# A minibinder for UPF0235 protein FHS83_001546

The target is UPF0235 protein FHS83_001546 from Alphaproteobacteria, or possibly one domain of it.

Target sequence: MDETVTFHVRLTPKGGRDAVEGWETASDGSRHVKARVRAVPEDGKANAALVQLLAKTLGVPKSAIEIVAGATARLKRIEARGENLRARLEAL

Starting binder sequence: GDGDDDDDDRRELREIILTMQAFLEDPLHYYRLIRNQGATPALIADLEEAKREAIEIADEYLAETKNPNARRYLERYKRYVEAIGQ

Every structure and outcome here is computed, and nothing has been measured.

## Polar contacts along the binder's helices

What happens when the binder takes D26->Q in helix 1 and E60->Y in helix 2?

Result: The modelled interaction gets much weaker than in the template (the best design so far, here the starting one). The template's D26 forms a salt bridge with target R10, and its E60 with target K14. Both substitutions remove a negative charge, a plausible reason why the mutant cannot be placed reliably.

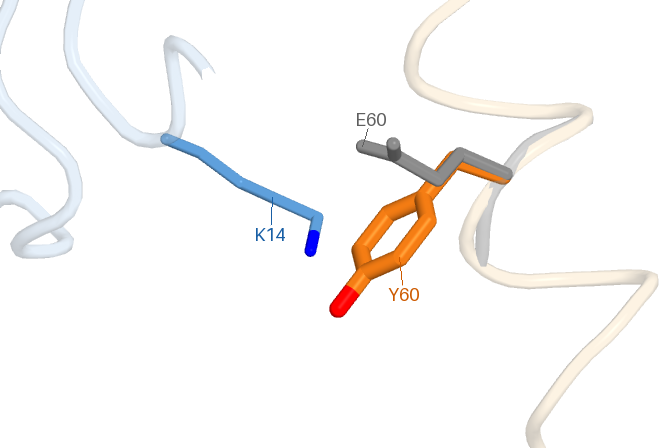
E60->Y near target K14, overlaid on the template's pose, with the old side chain gray, the new one orange and target residues blue. Here and below, any dashes link polar atoms that lie close in one sampled model; the description keeps to bonds found in a majority of the models.

How does the binder fare with E25->W and I57->Y?

Result: The calculation strongly disfavors it. Binder E25 rests against target A73 and R74 and hydrogen-bonds to the R74 backbone, while I57 lies against target K14. Large rings may crowd these spots, but the mutant's position is too uncertain to tell.

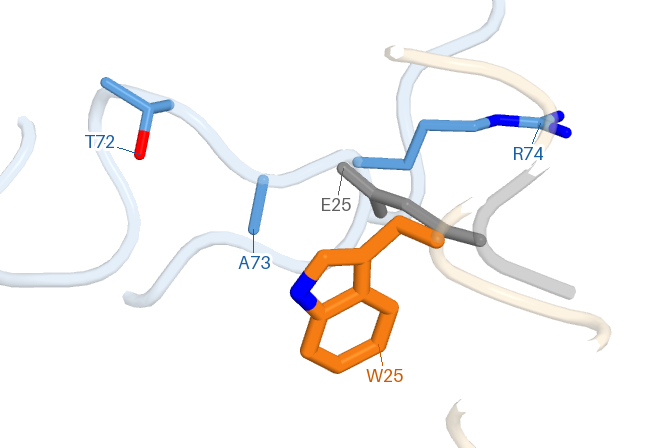
E25->W with target T72, A73 and R74.

What do T19->W and D46->P do?

Result: The modelled interface deteriorates, and no dependable binding mode emerges. Binder T19 sits against target K14 and P41, where tryptophan may be too bulky. Proline gives up the hydrogen bond from binder D46 to target S27 and could also distort helix 2.

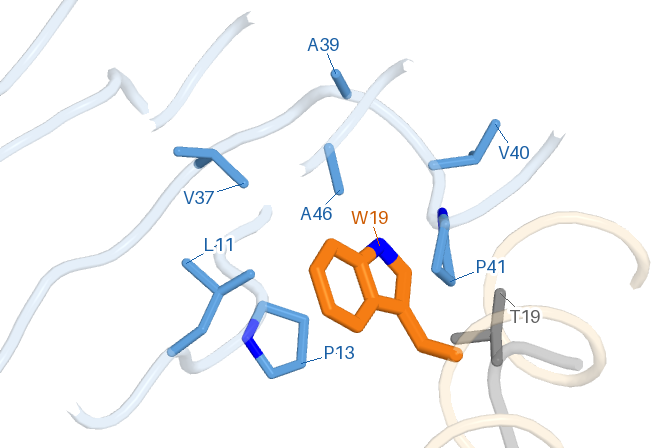
T19->W with target residues including P13, V40 and P41.

What follows from D26->R together with L43->F?

Result: This mutant is expected to be a far weaker binder. Its placement is unresolved, but arginine would put a positive charge where D26 pairs with target R10, so repulsion is a reasonable guess. Binder L43 only grazes target S27, and the effect of phenylalanine there is unknown.

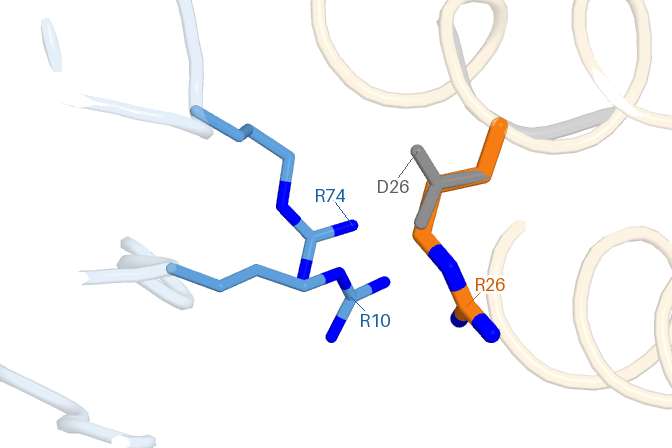
D26->R near target R10 and R74, overlaid on the template's pose.

How do E15->Q and I57->V affect the complex?

Result: The modelled interaction weakens sharply, leaving no trustworthy arrangement. Binder E15 touches target V40 near the negative target E42, so neutralizing it might have relieved repulsion. Valine may reach target K14 less well than I57 does, but the contacts offer no clear explanation.

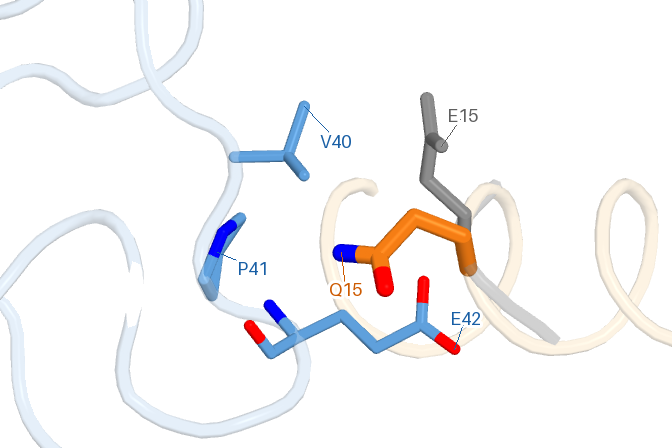
E15->Q near target V40, P41 and E42, overlaid on the template's pose.

What about E53->N and Y61->F, both in helix 2?

Result: The pair is heavily disfavored by the calculation, which finds no convincing fit. Binder E53 forms salt bridges with target R10 and R74, which the shorter, neutral asparagine cannot do. That seems a larger sacrifice than the hydroxyl of Y61, a neighbor of target K14, though neither is tested alone.

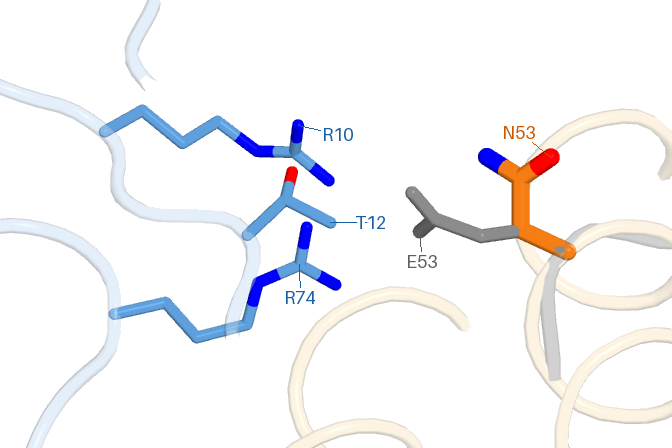
E53->N near target R10, T12 and R74, overlaid on the template's pose.

What comes of combining D26->L with D46->E?

Result: The modelled interface deteriorates greatly, and the mutant's location is uncertain. Leucine cannot replace the salt bridge to target R10. Glutamate keeps the charge of binder D46, but its extra length may spoil the hydrogen bond to target S27.

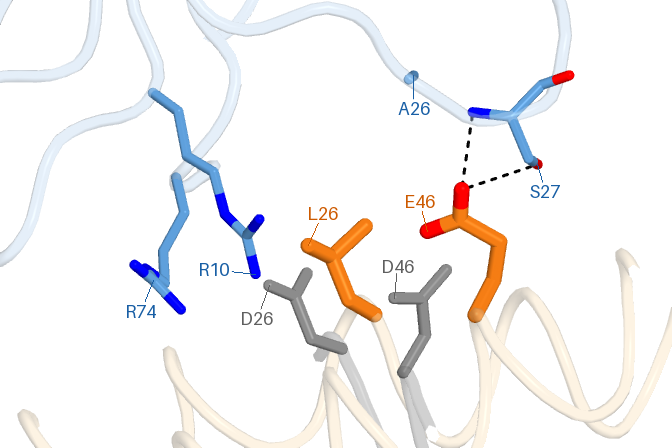
D26->L and D46->E with target R10, A26, S27 and R74.

## Helix 1 and the target's loops

How does the binder respond to A22->Y and E25->Q?

Result: The modelled interaction gets much stronger, and this mutant becomes the template. Binder A22 touched only target R74, whereas Y22 lies against P13, P41, A73 and R74 and hydrogen-bonds to the A73 backbone. Q25 trades the old contacts with target A73 and R74 for a hydrogen bond to the T72 backbone. A ring spanning several loops probably steadies the complex, though either substitution may contribute.

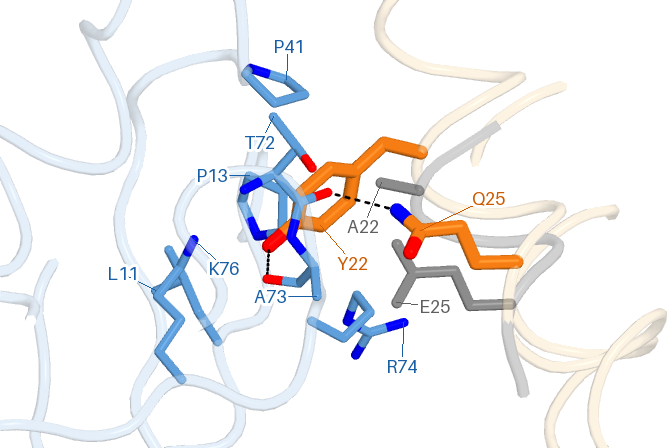
A22->Y and E25->Q with target residues including P13, P41, T72, A73 and R74.

What happens with E15->H and T19->E?

Result: A much weaker binder is expected, with no reliable placement. Histidine replaces the acid beside target V40 and E42. Glutamate at binder position 19 brings a charge toward the nonpolar ring of target P41, which may be costly.

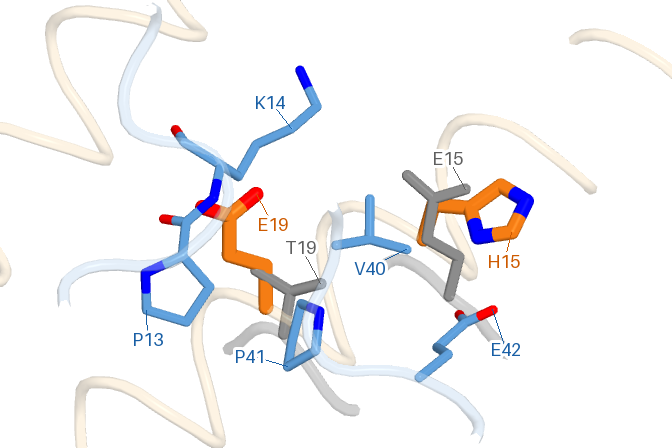
T19->E and E15->H with target P13, K14, V40, P41 and E42.

What is the effect of Y22->L with E64->Q?

Result: The calculation disfavors this mutant by a wide margin. Binder L22 still meets target P13, P41, A73 and R74 but cannot hydrogen-bond to the A73 backbone. Position 64 only brushes target K14, both in this template and in the mutant, so losing tyrosine is the likelier cause.

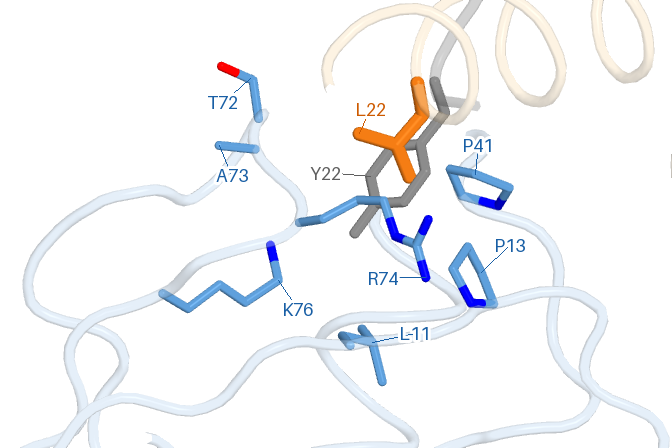
Y22->L with target residues including P13, P41, A73 and R74.

How do Y22->A and I57->M fare?

Result: The modelled interface deteriorates markedly. Alanine makes only a glancing contact with target R74 and loses the tyrosine's other partners. Binder M57 still lies against target K14, and binder A42 gains contact with target S27. Since Q25 is retained, this suggests that the earlier gain relies on Y22.

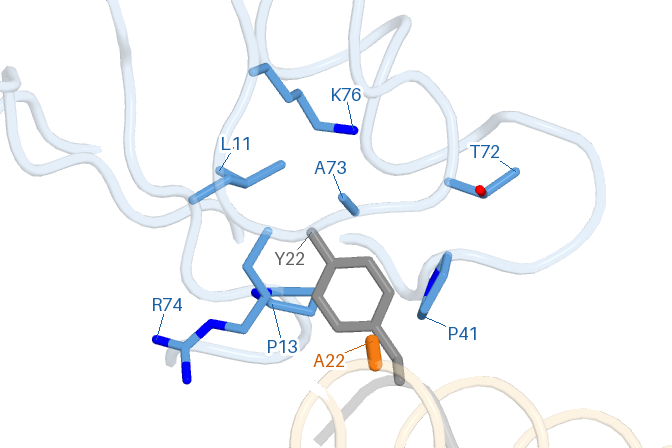
Y22->A with target residues including P13, P41, A73 and R74.

What do E15->N and D46->M bring?

Result: The modelled interaction gets far weaker. Binder N15 gives up contact with target V40 and hydrogen-bonds to E42, while M46 touches target S27 without the former hydrogen bond. Elsewhere, salt bridges vanish between binder R14 and target D43 and between binder D26 and target R74, and binder I57 leaves target K14. These losses apparently outweigh the new bond.

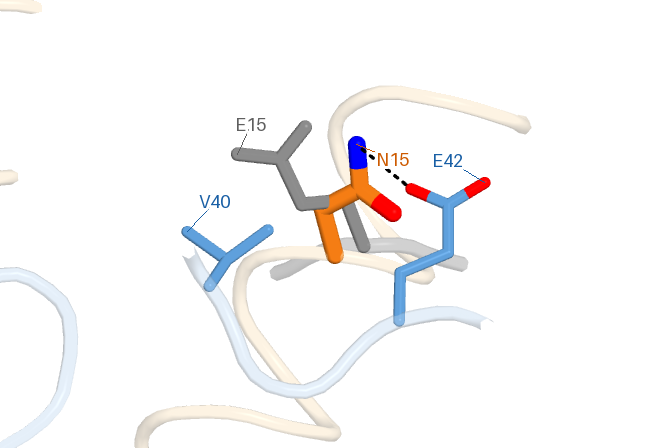
E15->N with target V40 and E42.

What if E15->H is paired with Y22->D?

Result: The mutant is strongly disfavored by the calculation and has no well-defined position. Aspartate is short and charged, so it probably cannot cover target P13 and P41 as Y22 does. The share owed to histidine, near target V40 and E42, cannot be separated out.

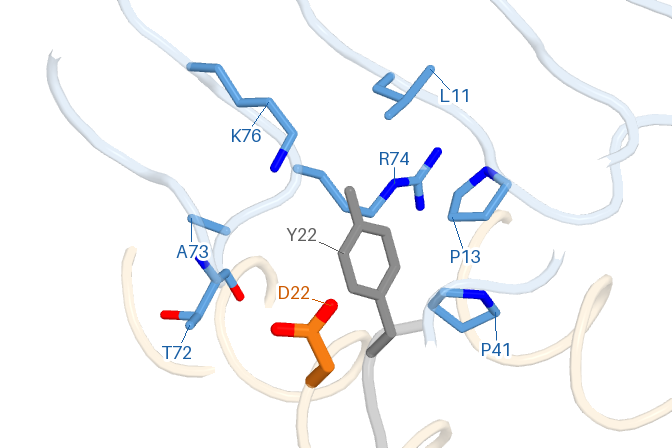
Y22->D with target residues including P13, P41, A73 and R74.

How does Y22->L perform alongside Q25->S?

Result: This is expected to be a much weaker binder. Leucine again keeps the tyrosine's neighbors without its hydrogen bond to target A73. Serine, likely too short, loses the bond to the target's T72 backbone and finds no lasting partner. Neither position now hydrogen-bonds to that loop.

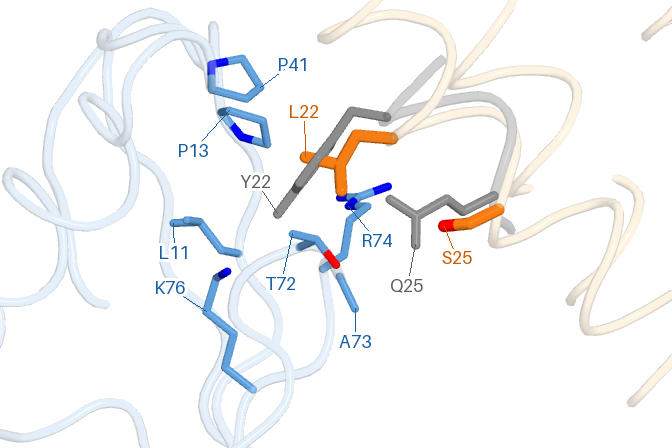
Y22->L and Q25->S with target residues including P13, P41, T72, A73 and R74.

## Around the target's R10 and R74

What happens with F23->M in helix 1 and E49->K in helix 2?

Result: The modelled interface improves, making this the new template. Binder M23 keeps the phenylalanine's contacts with target P13 and R74 but not T12. Binder E49 had no persistent partner, whereas K49 forms a salt bridge with target E24, despite lying near the positive target R10 and K34. Binder D46 gains a hydrogen bond to the target's S27 backbone, and binder R14 loses its bridge to target D43. The new polar links may account for the gain, though methionine could also help.

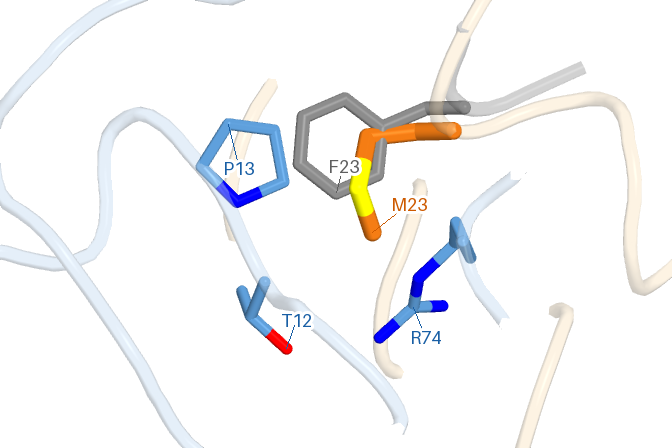
F23->M with target T12, P13 and R74.

What is the outcome of D26->F with Y61->F?

Result: The modelled interaction gets weaker. Binder F26 lies against target R10, R74 and L75 but forfeits the salt bridges to both arginines. F61 stays against target K14, while binder E60 loses its bridge to that lysine. Binder Q25 gains a hydrogen bond to the target's R74 backbone, and binder I57 reaches target T12. These additions seem not to repay the lost charge pairing.

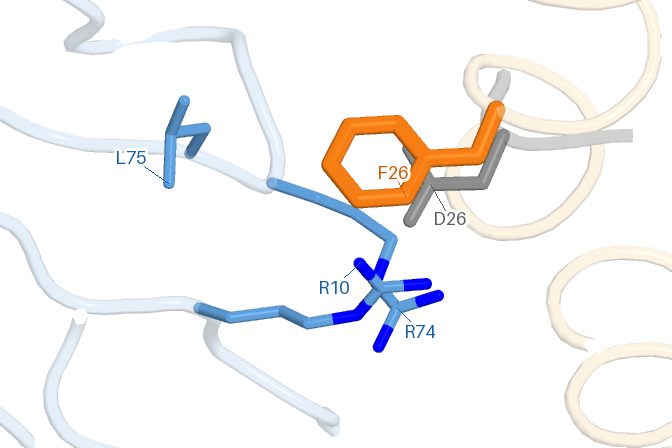
D26->F with target R10, R74 and L75.

Where do L18->A and D26->E leave the binder?

Result: The calculation favors this mutant, and it becomes the template. Binder E26 keeps the salt bridges to target R10 and R74, and its longer chain also rests along R74. A18 touches target E42, as leucine did. Binder Y22 adds contact with target T72, while binder E60 trades its bridge to target K14 for simple contact. Keeping the charge while adding reach may help, but the smaller residue at 18 could matter too.

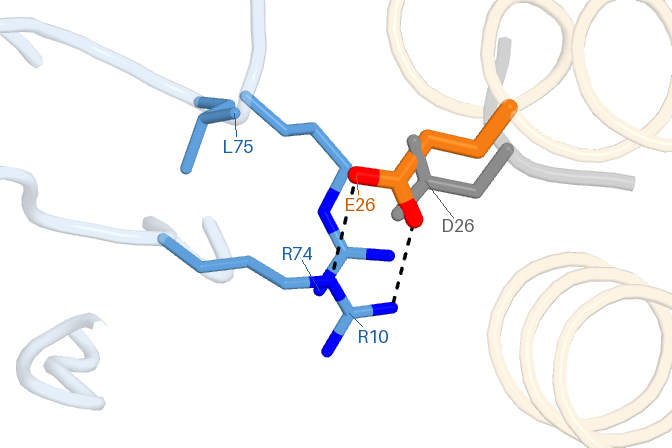
D26->E with target R10, R74 and L75.

## The complete interface

The best design carries L18->A, A22->Y, F23->M, E25->Q, D26->E and E49->K. It is expected to be a far stronger binder than the start, and its interface is predicted with confidence.

Final binder sequence: GDGDDDDDDRRELREIIATMQYMLQEPLHYYRLIRNQGATPALIADLEKAKREAIEIADEYLAETKNPNARRYLERYKRYVEAIGQ

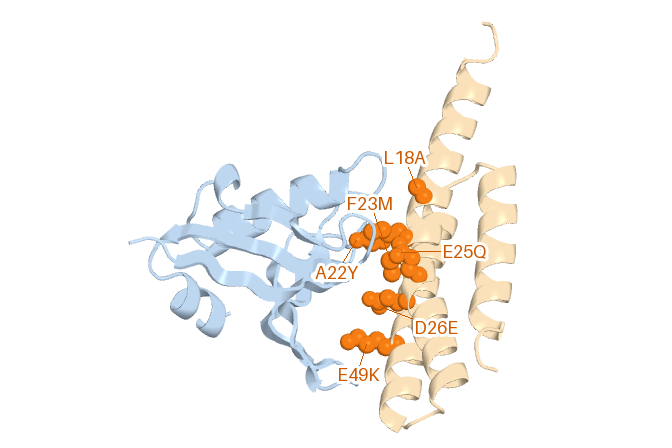
The whole final complex, with the target pale blue, the binder pale orange and side chains that differ from the start as orange spheres.

## What this target wants

Substitutions were always made in pairs, so preferences at single positions are inferences. In helix 1, the predictions favor tyrosine at binder position 22, covering target P13, P41 and the T72 to R74 loop while hydrogen-bonding to its backbone. Glutamine at 25 adds another backbone bond. Methionine at 23 and alanine at 18 fit alongside.

The predictions also favor acids facing the target's R10 and R74: aspartate or glutamate at binder position 26, and glutamate at 53. In helix 2, the best design uses D46 to hydrogen-bond to target S27 and K49 to pair with target E24. Binder I57, E60, Y61 and E64 gather around target K14.

The choices to avoid, by these calculations, are leucine, alanine or aspartate at binder position 22 and neutral or positive side chains at 26. Every mutant altering binder E15, T19, D46, I57 or Y61 is also disfavored, although its other substitution may be responsible.